# Designing a minibinder against a molybdopterin synthase sulfur carrier subunit

The target, a molybdopterin synthase sulfur carrier subunit from Gammaproteobacteria: MTIKLCFFARFREKLAINEESYTLESTTCTVEQLLMQLAARGEVWSSLFDGSQNVLVAINQNMATLTSSVSDGDEVAFFPPVTGG

The starting design, a 92-residue minibinder: GRLSDAEVKAIAAKLVAEAEKAGESGEGSATVTLTIRGKDYPMYLVLDGDYIVALFKNPEDRRDLRDLLSPEQRDLLLKADLDSIRAFIRSQ

Predicted complex (target, then binder):
Amino acid sequence: MTIKLCFFARFREKLAINEESYTLESTTCTVEQLLMQLAARGEVWSSLFDGSQNVLVAINQNMATLTSSVSDGDEVAFFPPVTGG
Amino acid sequence: GRLSDAEVKAIAAKLVAEAEKAGESGEGSATVTLTIRGKDYPMYLVLDGDYIVALFKNPEDRRDLRDLLSPEQRDLLLKADLDSIRAFIRSQ
Repeated sequence: MTIKLCFFARFREKLAINEESYTLESTTCTVEQLLMQLAARGEVWSSLFDGSQNVLVAINQNMATLTSSVSDGDEVAFFPPVTGG
Repeated sequence: GRLSDAEVKAIAAKLVAEAEKAGESGEGSATVTLTIRGKDYPMYLVLDGDYIVALFKNPEDRRDLRDLLSPEQRDLLLKADLDSIRAFIRSQ
């Protein structure tokens, strides 16, 4: 499957990219699995996605959880945590 | 049916006001509720510089709101930079 990764705010700044086309051979992937794959890239990716920092994830502008499924053609966005107002 | 020009302008003004308020406070986001024809659409506005993105907890709210908007209005209001929204408001 192929998805679009979108990086905002601190994630965009630290990665120096705002988006990436991401291809998986699997037809199934949870948000948690995706985060682990990104962290496995090492360096800045590890520091952002290894669970040491809170990450808000959205799929197609809908807020997602770690168990949410990612599908072919999805736009998956990464944001810092939403503050209370 | 689709929203009137006045309804769209009111939504645009609300989004700009909430985004500016969040930017002034140093917050990277805001909780916003749009009320349209008696229905509430709770959302989060996430700011990245002058760019905003609307996020929805309830997928039905996202679908229902998008059905009220044209494709151009969806891009303009839910995923755009603030200057584009401000220019839209002035053009109405």

The site on the target includes a largely hydrophobic strand surface (F8, L56, A58, F79), a loop from N60 to M63, and the tail from P81 to G85, along with charged R12 and E75. The binder meets it mainly with its second and third strands. Every structure here is a model, and every gain, loss or tie is a computational estimate rather than a measurement.

## The binder's strands and their polar partners

Step 1 is D48Y/F56V. Binder D48 touches target F8, hydrogen-bonds to the A9 backbone and forms a salt bridge with R12, while binder F56 makes backbone hydrogen bonds with target Q61 and M63. The variant ranks worse than the starting design and cannot be placed reliably on the target. Either swap could be responsible.

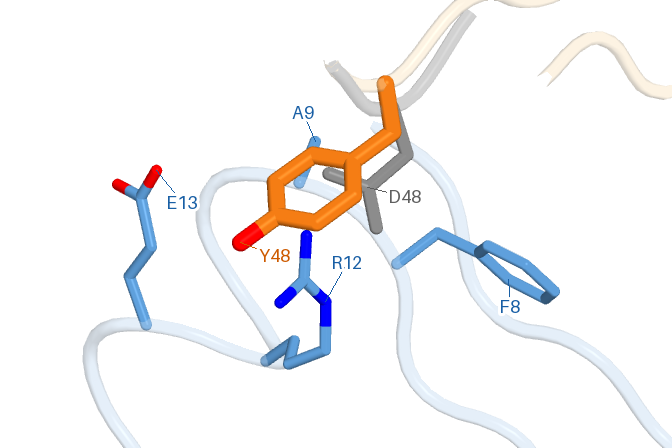
D48Y, laid onto the earlier pose near target F8, A9, R12 and E13, with the old side chain gray, the new one orange and target residues blue. In every panel, a dashed line is a polar contact in that particular model; the text goes by what most predictions agree on, which may be fewer bonds.

Step 2 is S29E/K79F. Binder S29 rests against target V82, and binder K79 lies along Q61 and pairs with E75. Predicted binding is reduced, and the pose is uncertain. A charge beside valine or the missing salt bridge could each be costly.

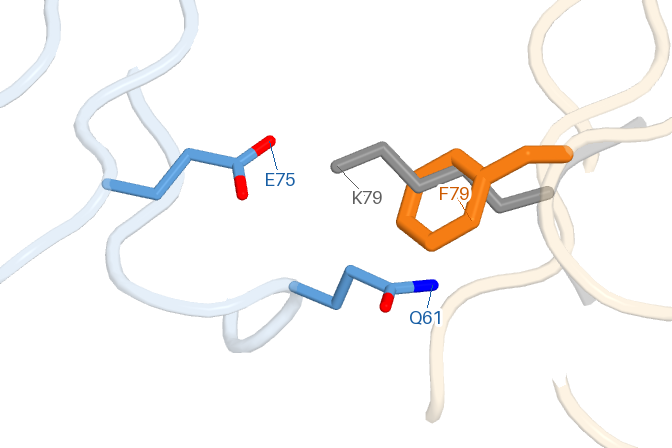
K79F, laid onto the earlier pose near target Q61 and E75.

Step 3, V53S/A54H, alters the third strand, where V53 contacts target F8, Q61 and F79 and the A54 backbone hydrogen-bonds to Q61. It scores below the running best, with no dependable binding mode. Serine may give up hydrophobic contact, or histidine may crowd its neighbors.

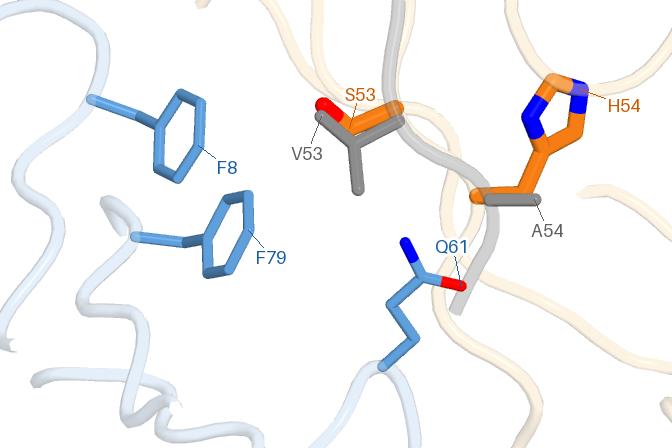
V53S/A54H with target F8, Q61 and F79.

Step 4 tests D48Y alone, removing the aspartate that engages target F8, A9 and R12. The swap is predicted to be deleterious, and the placement is again unresolved. Tyrosine cannot form the salt bridge with R12, a plausible cause.

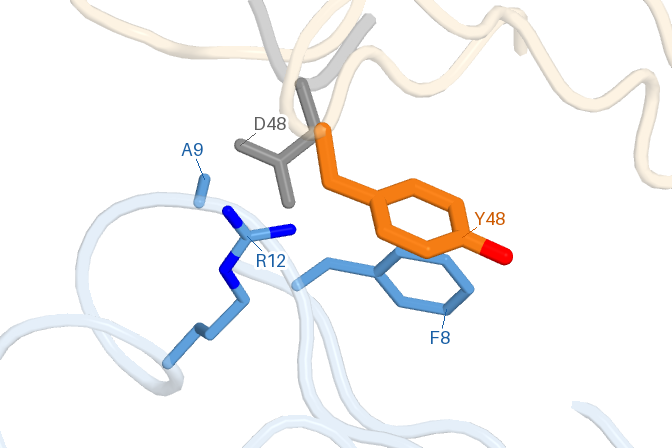
D48Y with target F8, A9 and R12.

Step 5, F56Y, adds a hydroxyl to the residue whose backbone pairs with target Q61 and M63. This ranks worse, without a trustworthy pose. Tyrosine could make the same backbone bonds, so the contacts leave the loss unexplained.

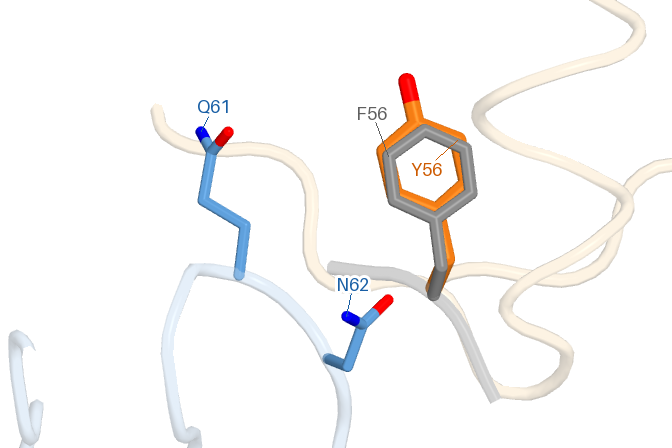
F56Y with target Q61 and N62.

Step 6 is A54R, at the alanine whose backbone bonds to target Q61. Predicted binding is reduced, and no clear arrangement emerges. As with histidine in step 3, a large side chain may fit poorly here.

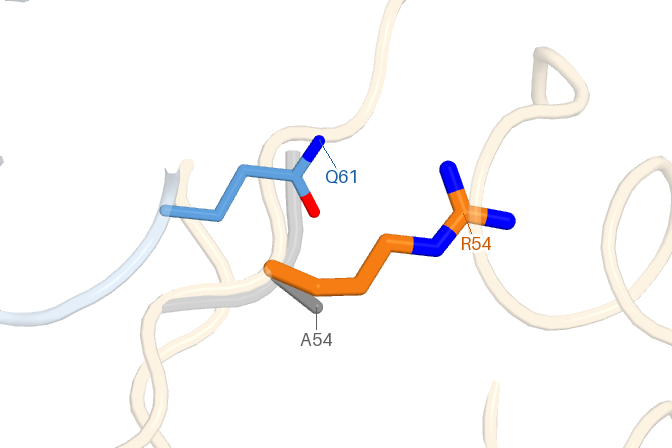
A54R with target Q61.

## The rim and the hydrophobic face

Step 7 is T31G/P59L. Binder T31 only grazes target G85, as P59 does target N62. The pair scores below the running best and leaves the pose in doubt. Such light contacts explain little, though adding a glycine to a strand or removing a proline might loosen the binder's fold.

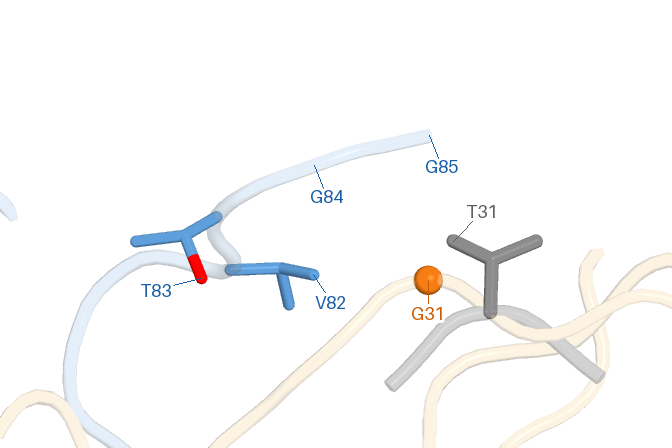
T31G with target V82, T83, G84 and G85.

Step 8, V46R, replaces a valine that sits against target F79. The variant ranks worse and finds no reliable placement. A long, charged side chain probably suits this nonpolar surface poorly.

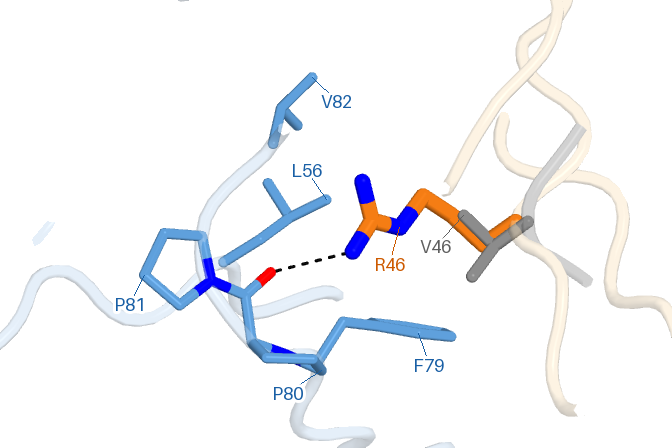
V46R with target L56, F79, P80, P81 and V82.

Step 9 is Y44M, at a tyrosine touching target M63 and V82. Predicted binding is improved, and the swap is carried forward. M44 keeps both partners and reaches target L56, while binder L55 gains contact with M63. A slimmer side chain may let the surfaces settle together more easily.

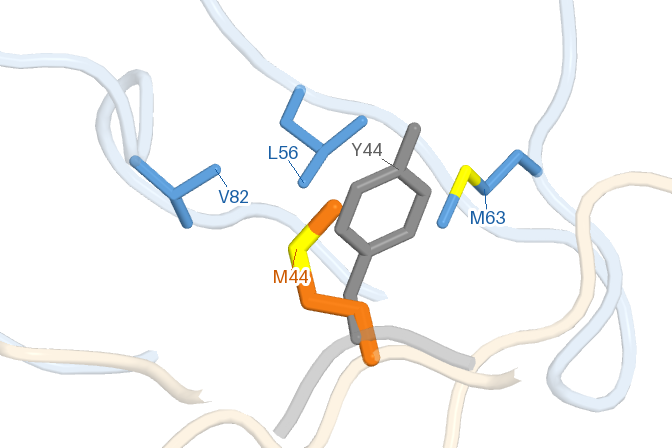
Y44M with target L56, M63 and V82.

Step 10 is M44F/V53M. Binder M44 contacts target L56, M63 and V82, and V53 contacts F8, Q61 and F79. The result ranks far worse than the running best. F44 loses L56, M53 loses F79, and binder D48 loses its hydrogen bond to A9, despite some new contact nearby. Extra bulk may displace the strands, but neither swap is tested alone.

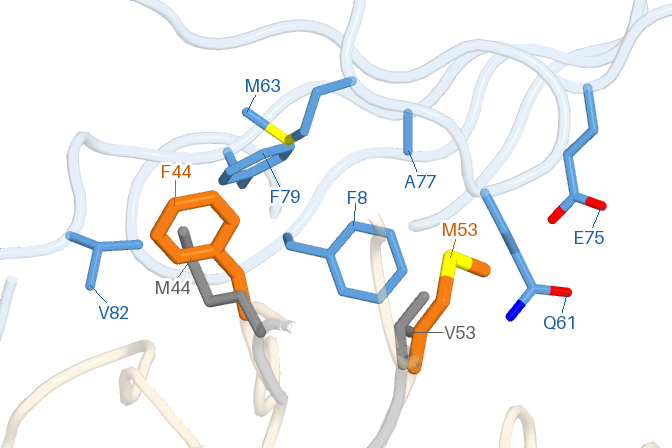
V53M/M44F with target F8, Q61, M63, E75, A77, F79 and V82.

## Around the target's N60 to M63 loop

Step 11, F56M, changes the residue that is backbone-paired with target Q61 and M63. Predicted binding is sharply reduced. Those hydrogen bonds survive, and only the contact between binder V53 and Q61 disappears, which hardly accounts for the drop. Phenylalanine's shape may help support the strand.

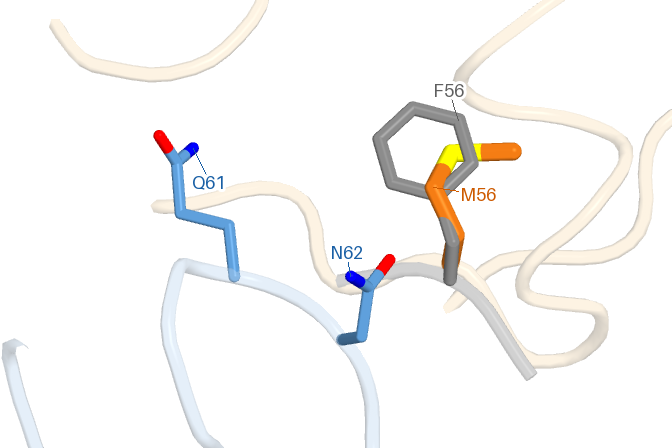
F56M with target Q61 and N62.

Step 12 is G28S/R62N. Binder G28 has no steady target contact, while binder R62 hydrogen-bonds to the target's N60 backbone and leans on Q61. This scores far above the running best and takes its place. S28 brushes target P81, V82 and T83. The binder's new N62 keeps the N60 bond and both touches and hydrogen-bonds to the target's own N62. Binder D48 also gains contact with A9 and F56 with Q61, although V53 leaves Q61. A short amide may fit this polar loop better than arginine, but serine could share the credit.

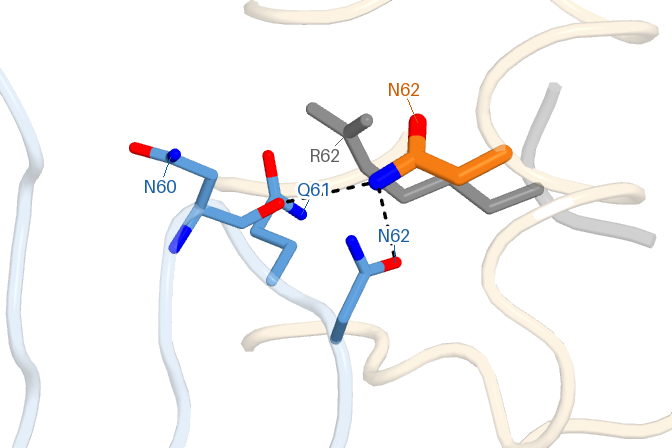
Binder R62N with target N60, Q61 and N62.

Step 13, L55Y, replaces a leucine nestled among target L56, A58, Q61, M63 and F79. The swap is predicted to be strongly deleterious. Y55 reaches A77 but loses L56, and binder E27 gains hydrogen bonds to T83. Meanwhile binder V53 loses F79, D48 loses side-on contact with A9, and A54 loses its bond to Q61. The ring probably pushes its neighbors out of position.

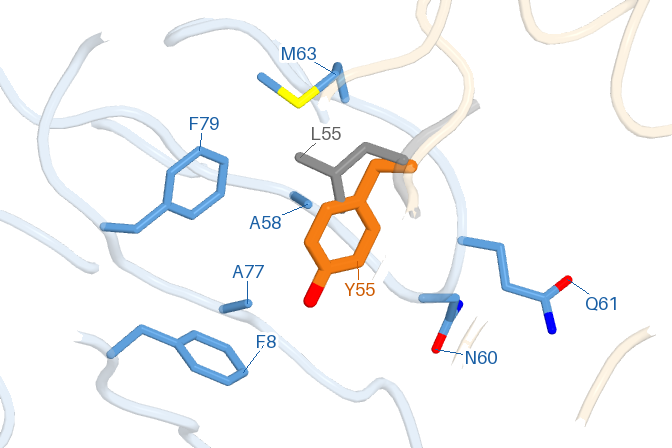
L55Y with target F8, A58, N60, Q61, M63, A77 and F79.

Step 14 is F56V alone. Binder F56 now rests on target Q61 besides pairing with the Q61 and M63 backbone. The variant ranks far worse. V56 keeps the pairing but not the packing, the bond from binder A54 to Q61 is lost, and binder P59 parts from target N62. Since tyrosine and methionine also fare worse, the position seems to favor phenylalanine's particular shape and nonpolar ring.

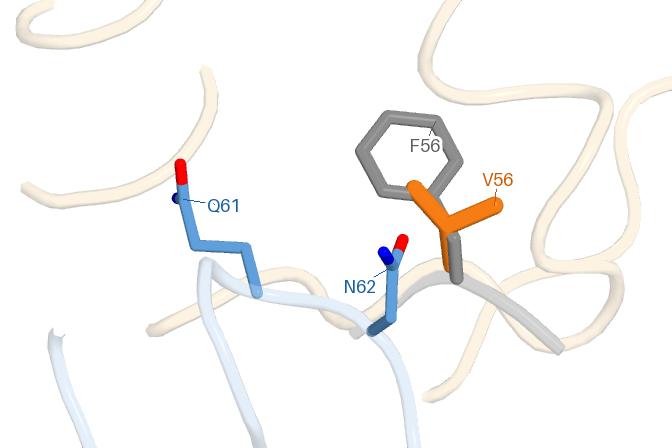
F56V with target Q61 and N62.

## The surface beside target M63

Step 15 is M44H. In the running best, binder M44 now touches only target M63. Predicted binding is essentially unchanged, and methionine stays. H44 makes the same contact, suggesting that this position tolerates some polarity and a small ring.

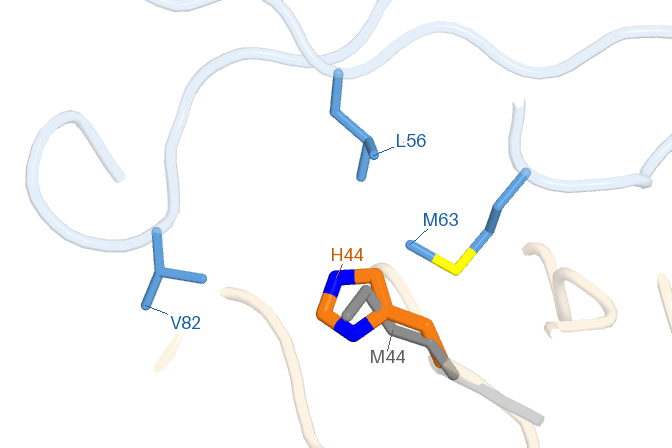
M44H with target L56, M63 and V82.

Step 16 is L55F/K79F. Binder L55 contacts target L56, A58, Q61, M63 and F79, and binder K79 forms the salt bridge with E75. The pair scores far below the running best. The pose shifts: F55 gains F8 and A77 but loses L56, and the binder's F79 meets Q61 with no salt bridge. New hydrogen bonds form to the target's tail, but binder Y51 leaves F8 and V53 leaves target F79. The echo of L55Y suggests crowding, though K79F may contribute.

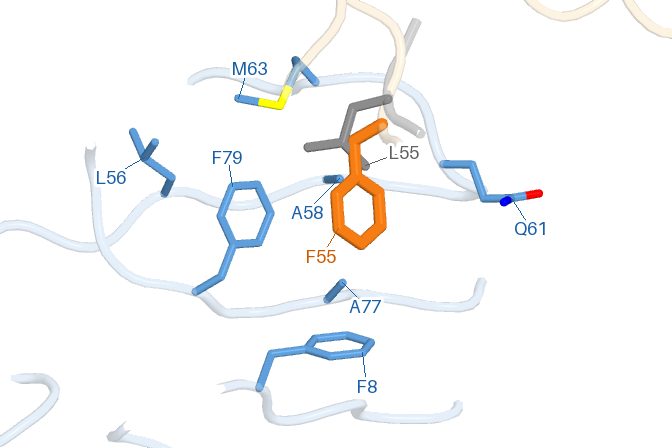
L55F with target F8, L56, A58, Q61, M63, A77 and F79.

## What the target wants

The best design overall comes from step 12 and carries G28S/Y44M/R62N. It ranks far better than the start, with a confidently predicted interface.

Its sequence: GRLSDAEVKAIAAKLVAEAEKAGESGESSATVTLTIRGKDYPMMLVLDGDYIVALFKNPEDNRDLRDLLSPEQRDLLLKADLDSIRAFIRSQ

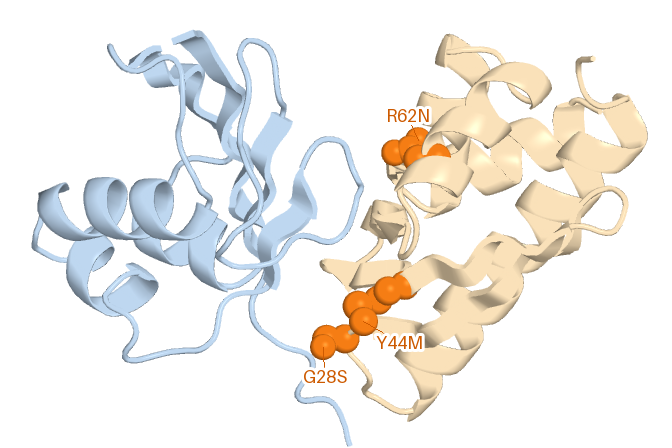
The final complex, with the target pale blue, the binder pale orange and side chains that differ from the start as orange spheres.

The predictions favor compact hydrophobic side chains at binder positions 46, 53 and 55, covering target F8, A58 and F79, with leucine at 55. They favor a third strand that hydrogen-bonds to target Q61 and M63, with alanine at 54 and phenylalanine at 56. Position 44, beside target M63, does better with methionine than tyrosine and accepts histidine.

At the polar edges, the models favor aspartate at binder 48 for target A9 and R12, and asparagine at binder 62 for the target loop, tested only together with serine at 28. Lysine at binder 79 pairs with target E75, though its value is never isolated.

The predictions argue against arginine at binder 46 or 54, tyrosine at 48, an aromatic ring at 55, and tyrosine, methionine or valine at 56. A bulkier side chain that reaches new target residues can still rank worse when its neighbors lose their contacts.